Q: A lone histidine sits among the polar and hydrophobic residues of this site on small, acid-soluble spore protein I, from the Terrabacteria group. The target reads: MNIDIRQHIKNNFKNADTDEIKVSIESSISEHDEITLPGMGVFFEILWNYSDESSKEYILKTLKKGLDN

The starting design, a 92-residue minibinder, reads: SEAAAIMRRVLALARKLAADPKFHPAILYWLISLALYKLEKYGKDDKELRKLVKAFIDEGLDVLKKRFPDSPAGKRVTQNLKNAEKELKKVQ

Predicted starting complex, target first:
Amino acid sequence: MNIDIRQHIKNNFKNADTDEIKVSIESSISEHDEITLPGMGVFFEILWNYSDESSKEYILKTLKKGLDN
Amino acid sequence: SEAAAIMRRVLALARKLAADPKFHPAILYWLISLALYKLEKYGKDDKELRKLVKAFIDEGLDVLKKRFPDSPAGKRVTQNLKNAEKELKKVQ
């Protein structure tokens, strides 16, 4: 795994607002193209690292519900 | 090359998304990031990859100029594409 993709994603999204982040996530999901999976992984890493314990618990519960379906 | 094959898929996806009436410039952030990554890692030794990255940049700039000239998101993504163009010239 090359860490450079993390940096390129962080740099390119540096000035993006939350609506733009949302559009990027939803477009990746809608296209179902595996090309976007590494970027979604970087976003999840950021989300996890900046979440407190309560937020992490919510994330885990939501993921578990999705995986059970 | 494998890098060029991946970049061909990126370009194809960008063209599909740009043709969508619901296209939003922010969709390109991921694709610009991947293109820069491939260019940085493999661009020096892969002429086909450099050509594909150039096509992706040129077409993105054109779409944003024509469809989103006054959009704040369009202006931000345009700047990202111009930065990518600068990196491409350094490799050539």

What can be said about changes to this binder?

A: Every structure and outcome here is computed, so each is a plausible guess and none is a measurement.

Q: In the first round, would Val10 to Ala with Leu36 to Ile make a stronger or weaker candidate?

A: Weaker, the prediction suggests. Val10, in the binder's first helix, originally touches target Ile35, and Leu36, in the second, touches target His8. The variant cannot be placed reliably on the target, so its contacts offer no explanation. The start remains the current lead.

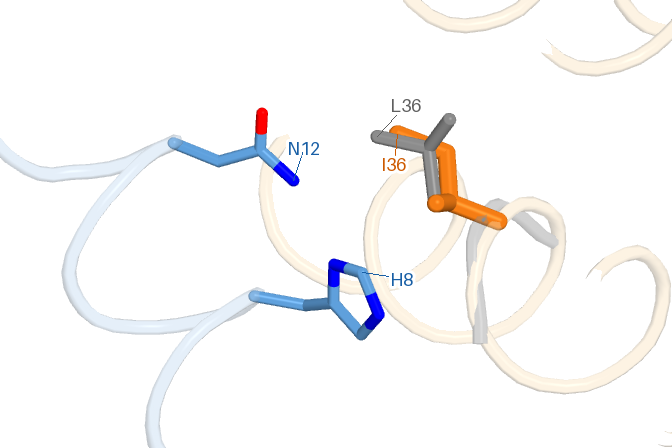
Leu36 to Ile, with the old side chain gray, the new one orange, and target His8 and Asn12 blue. Here and below, any dashes link polar atoms that lie close in one sampled model; the text goes by what most predictions agree on, which may be fewer bonds.

Q: Were the binder to carry Leu17 to Phe and Tyr29 to Ala, how would it fare?

A: Likely on par with the current lead, which stays. Phe17 gives up leucine's contact with target Glu31. In the second helix, Ala29 keeps target Asn12 and Phe13 but loses Ala16 and the hydrogen bond to Glu20. Binder Arg76 shifts toward target Asn12 and Ala16, perhaps compensating.

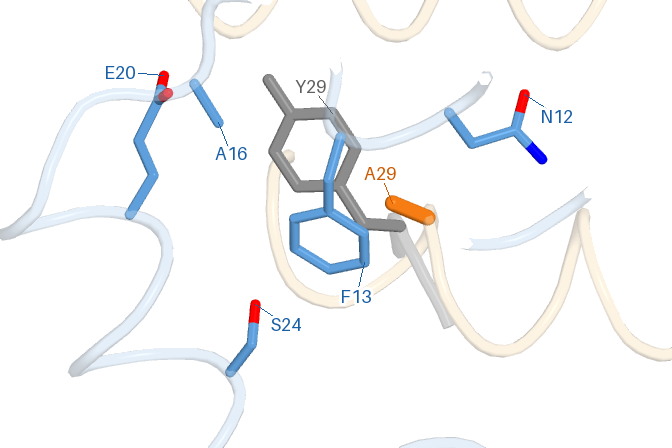
Tyr29 to Ala beside target Asn12, Phe13, Ala16 and Glu20.

Q: If Arg9 to Leu and Glu40 to Asn went in, would the complex be more or less stable?

A: Less stable, as modelled, so neither is kept. Binder Arg9 forms salt bridges with target Asp33 and Glu34, while binder Glu40 hydrogen-bonds to target His8, despite the like charge of Asp4 nearby. Losing those bonds may matter, but the variant's placement is too uncertain to tell.

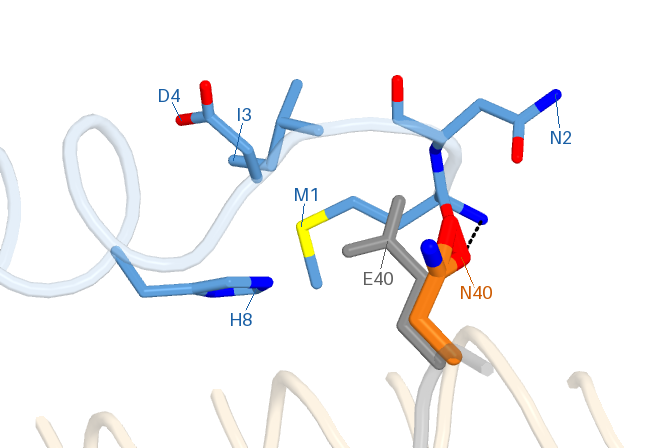
Glu40 to Asn beside target Asn2, Asp4 and His8.

Q: True or false: Leu13 to Lys with Trp30 to Phe strengthens binding.

A: True, predicted binding improves, and this becomes the current lead. In the first helix, Leu13 merely rests against target Glu31 and Asp33, whereas Lys13 forms salt bridges with both. In the second, Trp30 touches target Ile9 and Gly39, while the smaller Phe30 also reaches Phe13, Ser24, Ser28, Thr36, Met40 and Phe43. Either change could account for the gain.

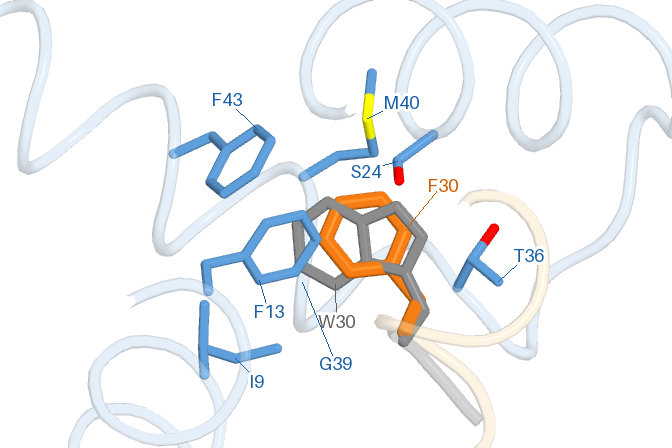
Trp30 to Phe among target Ile9, Phe13, Gly39, Met40 and Phe43.

Q: Does Leu36 to Gln tend to improve or spoil binding?

A: It is predicted to improve it greatly, and is carried forward. Gln36 keeps leucine's contact with target His8 and adds a hydrogen bond to Asn12. An amide probably suits these polar neighbours better than a hydrocarbon does.

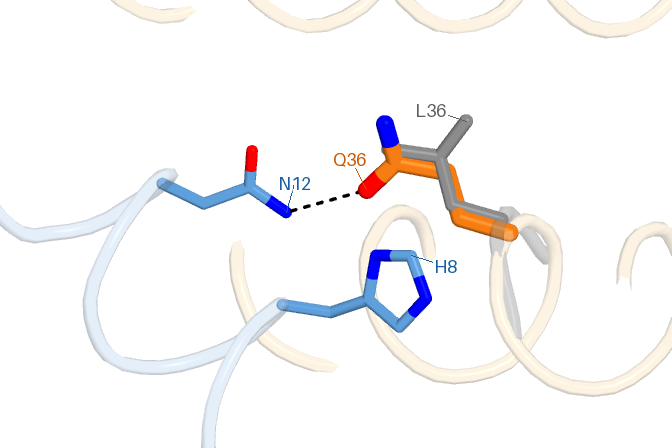
Leu36 to Gln beside target His8 and Asn12.

Q: Would Lys13 to Tyr hurt how the binder sticks?

A: No real effect is expected, and Lys13 stays. Lysine lies against target Glu31 and Asp33, tyrosine against Glu31 and Ile35. Binder Lys16 picks up a salt bridge to target Glu31, which may offset the missing charge.

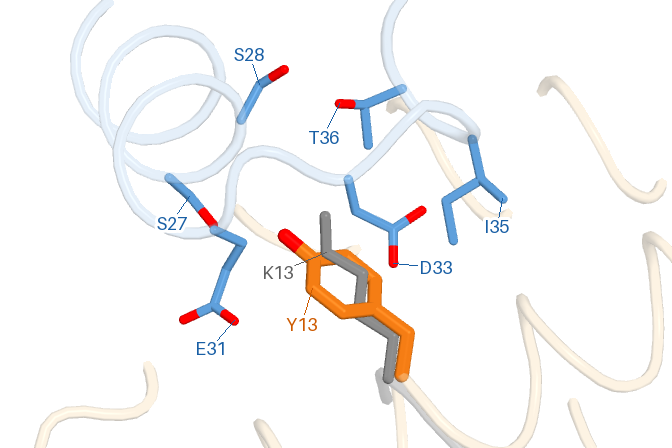
Lys13 to Tyr beside target Glu31, Asp33 and Ile35.

Q: Would Ala26 to Leu with Lys41 to Met be a stronger or weaker candidate?

A: Far weaker in the prediction, so both are dropped. Early in the second helix, Leu26 still touches target Glu20 and Val23 but loses alanine's backbone hydrogen bond to Ser24. Binder Tyr29 also loses target Ala16 and Glu20. Neither residue at binder position 41 makes a consistent contact.

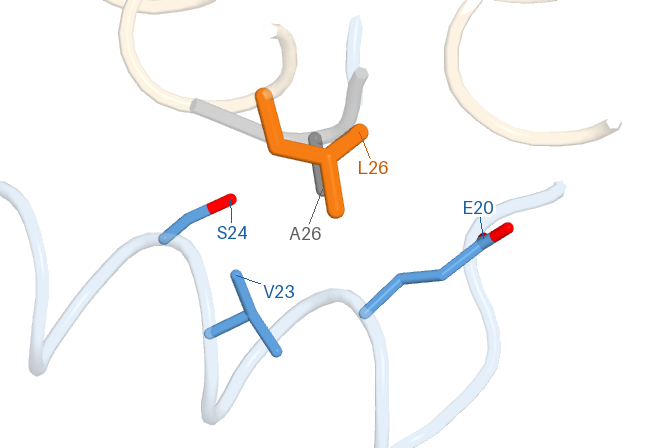
Ala26 to Leu beside target Glu20, Val23 and Ser24.

Q: Were the binder to carry Ala26 to Leu alone, how would it fare?

A: Likely far worse than the current lead, which stands. The same bond to target Ser24 disappears, as do the same contacts of binder Tyr29. Leucine is enough to do the damage, presumably because its bulk holds the helix away from the target.

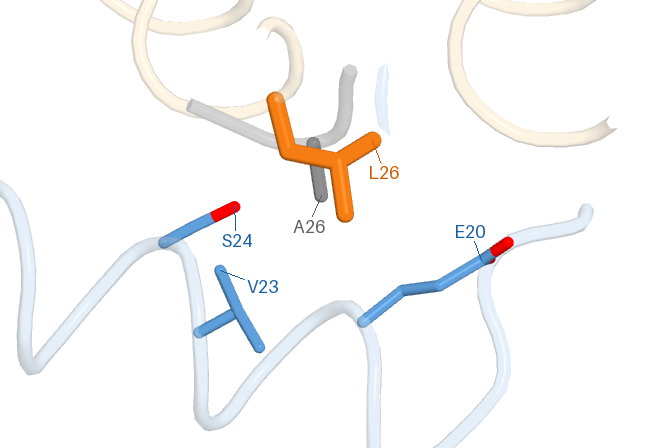
Ala26 to Leu, with target Glu20, Val23 and Ser24.

Q: If His24 to Glu and Tyr29 to Ala went in, would the complex be more or less stable?

A: Much less stable by prediction, and neither is kept. The changes remove the binder loop histidine touching target Val23 and the tyrosine bonded to target Glu20. No dependable arrangement emerges to explain the result. Since Ala29 is tolerated in round two, suspicion falls on Glu24 or the combination.

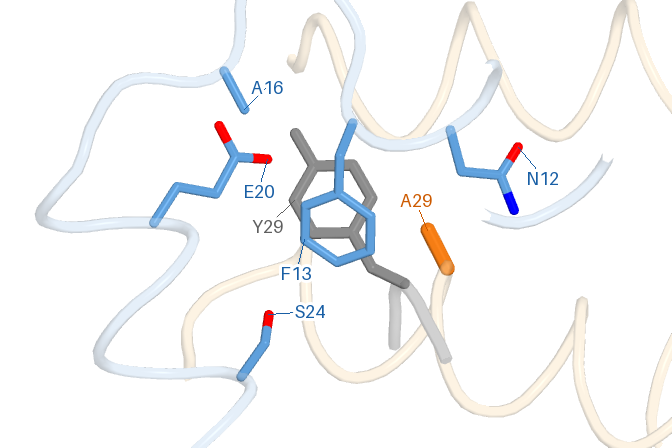
Tyr29 to Ala near target Asn12, Phe13 and Glu20.

Q: True or false: changing Phe30 back to Trp strengthens binding.

A: False; computed binding gets far weaker, so Phe30 stays. Tryptophan keeps only target Ile9 and Gly39, losing Phe13, Met40, Phe43 and the rest. This round isolates position 30 and suggests that the double ring is too large to settle into that mostly hydrophobic pocket.

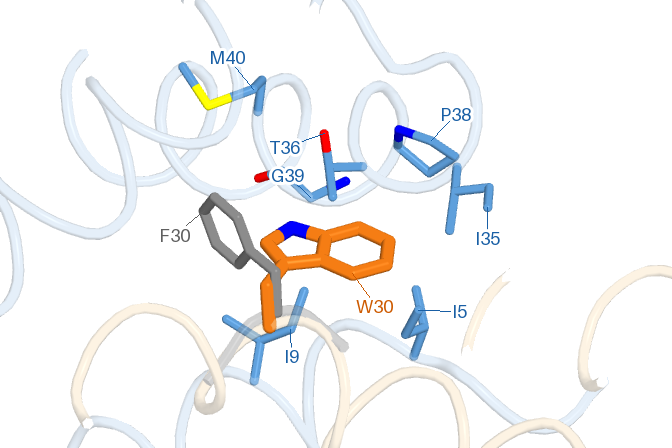
Phe30 to Trp among target Ile9, Thr36, Gly39 and Met40.

Q: Does Tyr29 to Thr with Asn80 to Ala tend to improve or spoil binding?

A: Neither, as modelled, and the current lead holds. Thr29 retains target Asn12 and Phe13 but not Ala16 or Glu20. In the fourth helix, Ala80 still touches target Asn12 but loses the hydrogen bond to its backbone. Binder Arg76 now makes such a bond, possibly standing in.

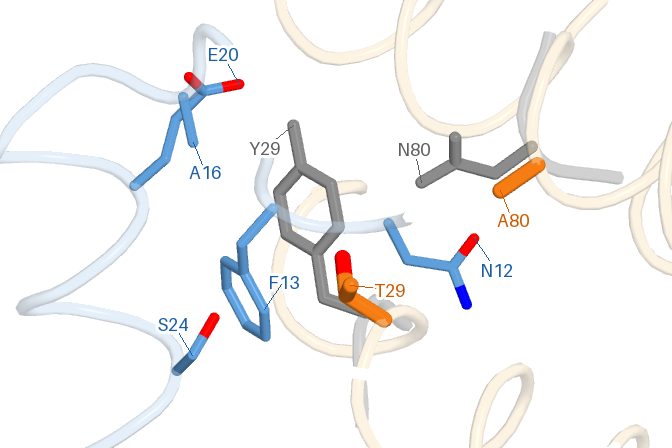
Tyr29 to Thr and Asn80 to Ala near target Asn12, Phe13 and Glu20.

Q: Would Pro25 to Ile with Tyr29 to Ser hurt binding?

A: Yes, it is predicted to hurt badly, and both are discarded. Of tyrosine's partners, Ser29 keeps only target Phe13, losing the Asn12 contact that alanine and threonine preserve. Binder Asp20 also nears the like-charged target Glu31. Position 25 has no lasting contact either way, though replacing proline could reshape the start of the binder's second helix. The blame cannot be divided.

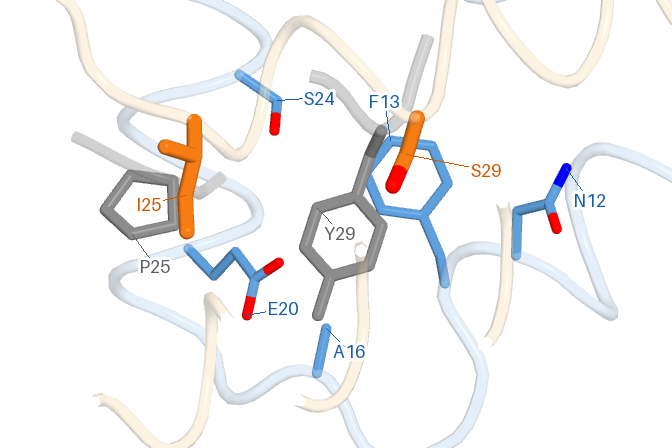
Tyr29 to Ser and Pro25 to Ile, with target Asn12, Phe13 and Glu20.

Q: Would Ile27 to Gln with Tyr37 to Ala be a stronger or weaker candidate?

A: Stronger, the prediction suggests, and both second-helix changes enter the current lead. Ile27 only touches target Ser27, whereas Gln27 also hydrogen-bonds to it. Tyr37 lies against target Asp4 and Ile5; Ala37 meets Ile3 and Ile5, and binder Leu34 now reaches target Ile5 too. The new bond, a closer hydrophobic fit or both may be responsible.

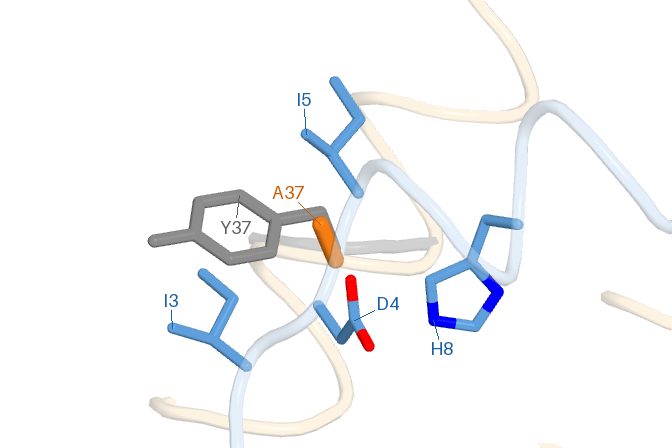
Tyr37 to Ala beside target Ile3, Asp4 and Ile5.

Q: Were the binder to carry Tyr29 to Met and Ser33 to Leu, how would it fare?

A: Likely far worse, leaving the current lead in place. Met29 retains only target Phe13. Midway along the second helix, Leu33 keeps target His8 and Ile9 and adds Ile5, but loses serine's hydrogen bond to Asn12. Binder Gln27 loses its hydrogen bond as well, hinting that the helix sits differently.

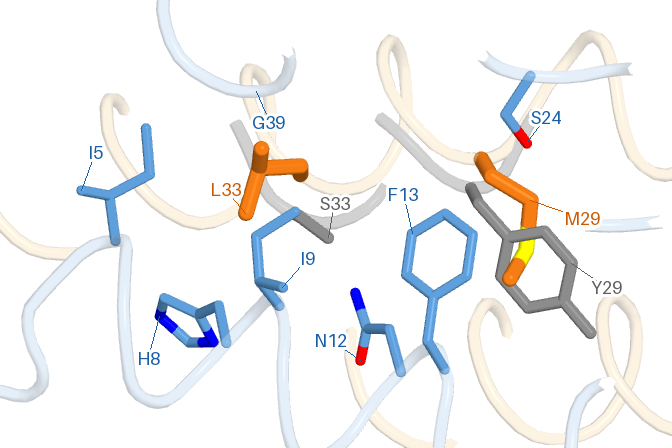
Ser33 to Leu and Tyr29 to Met beside target His8, Ile9, Asn12 and Phe13.

Q: If Ser33 to Gln and Asn80 to His went in, would the complex be more or less stable?

A: Far less stable, as computed, so neither is adopted. His80 preserves asparagine's contacts with target Asn12. Gln33, like leucine, loses the bond to target Asn12 and reaches Ile5, which binder Leu34 and Ala37 no longer touch. Crowding at position 33 is plausible, although no round isolates it.

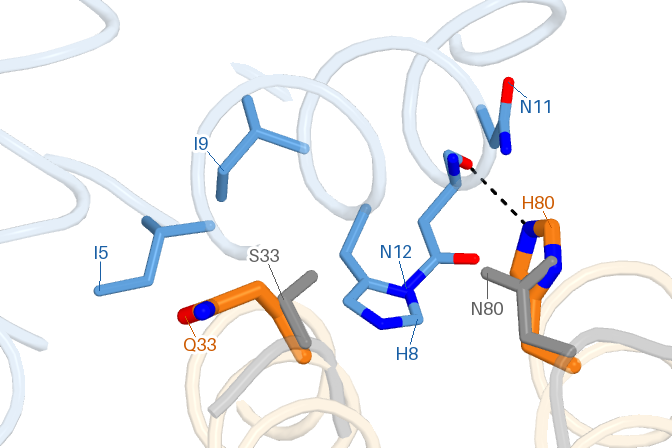
Ser33 to Gln and Asn80 to His near target Ile5, His8 and Asn12.

Q: True or false: Leu34 to Ile with Ala37 to Ser strengthens binding.

A: False; predicted binding is essentially unchanged, and the current lead stays. Ile34 keeps target Ile35 and trades Ile5 for Thr36. Ser37 keeps target Ile5 and trades Ile3 for a hydrogen bond to Asp4. The exchanges appear to balance.

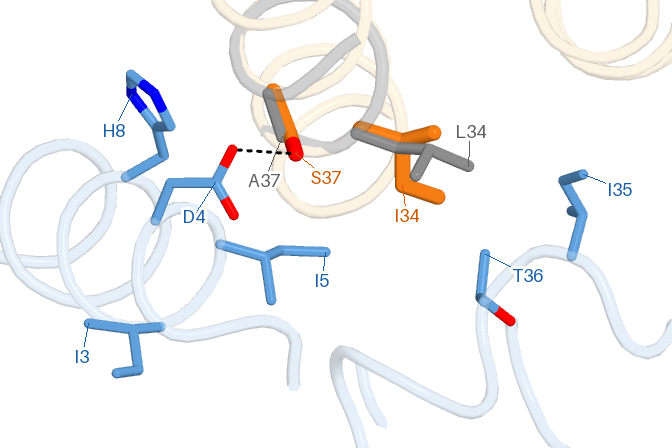
Ala37 to Ser and Leu34 to Ile beside target Asp4, Ile5, Ile35 and Thr36.

Q: Which design comes out best overall?

A: The one carrying Leu13 to Lys, Ile27 to Gln, Trp30 to Phe, Leu36 to Gln and Tyr37 to Ala. It is predicted to bind far better than the start, with a confidently modelled interface: SEAAAIMRRVLAKARKLAADPKFHPAQLYFLISLAQAKLEKYGKDDKELRKLVKAFIDEGLDVLKKRFPDSPAGKRVTQNLKNAEKELKKVQ

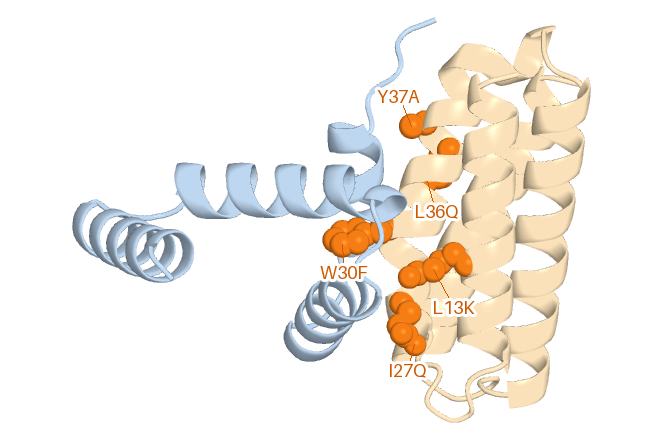
The whole final complex, with the target pale blue, the binder pale orange and side chains that differ from the start as orange spheres.

Q: What does this target want from a binder?

A: The predictions favor an interface carried by the binder's second helix. The clearest preferences are phenylalanine at 30, in the pocket lined by target Ile9, Phe13, Met40 and Phe43; glutamine at 36, bonding to target Asn12; and a small alanine at 26, beside target Ser24.

Paired changes give less certain support to serine at binder position 33, glutamine at 27 and a small residue at 37. At the edges, binder Lys13 pairs with target Glu31 and Asp33, though tyrosine does about as well, and binder Arg76 pairs with target Asp17 and Glu20. Binder Tyr29 is replaceable in some combinations that keep its contact with target Asn12 and Phe13.

Above all, the predictions disfavor extra bulk where the helix lies close to the target: tryptophan at 30, leucine at 26 and probably long side chains at 33.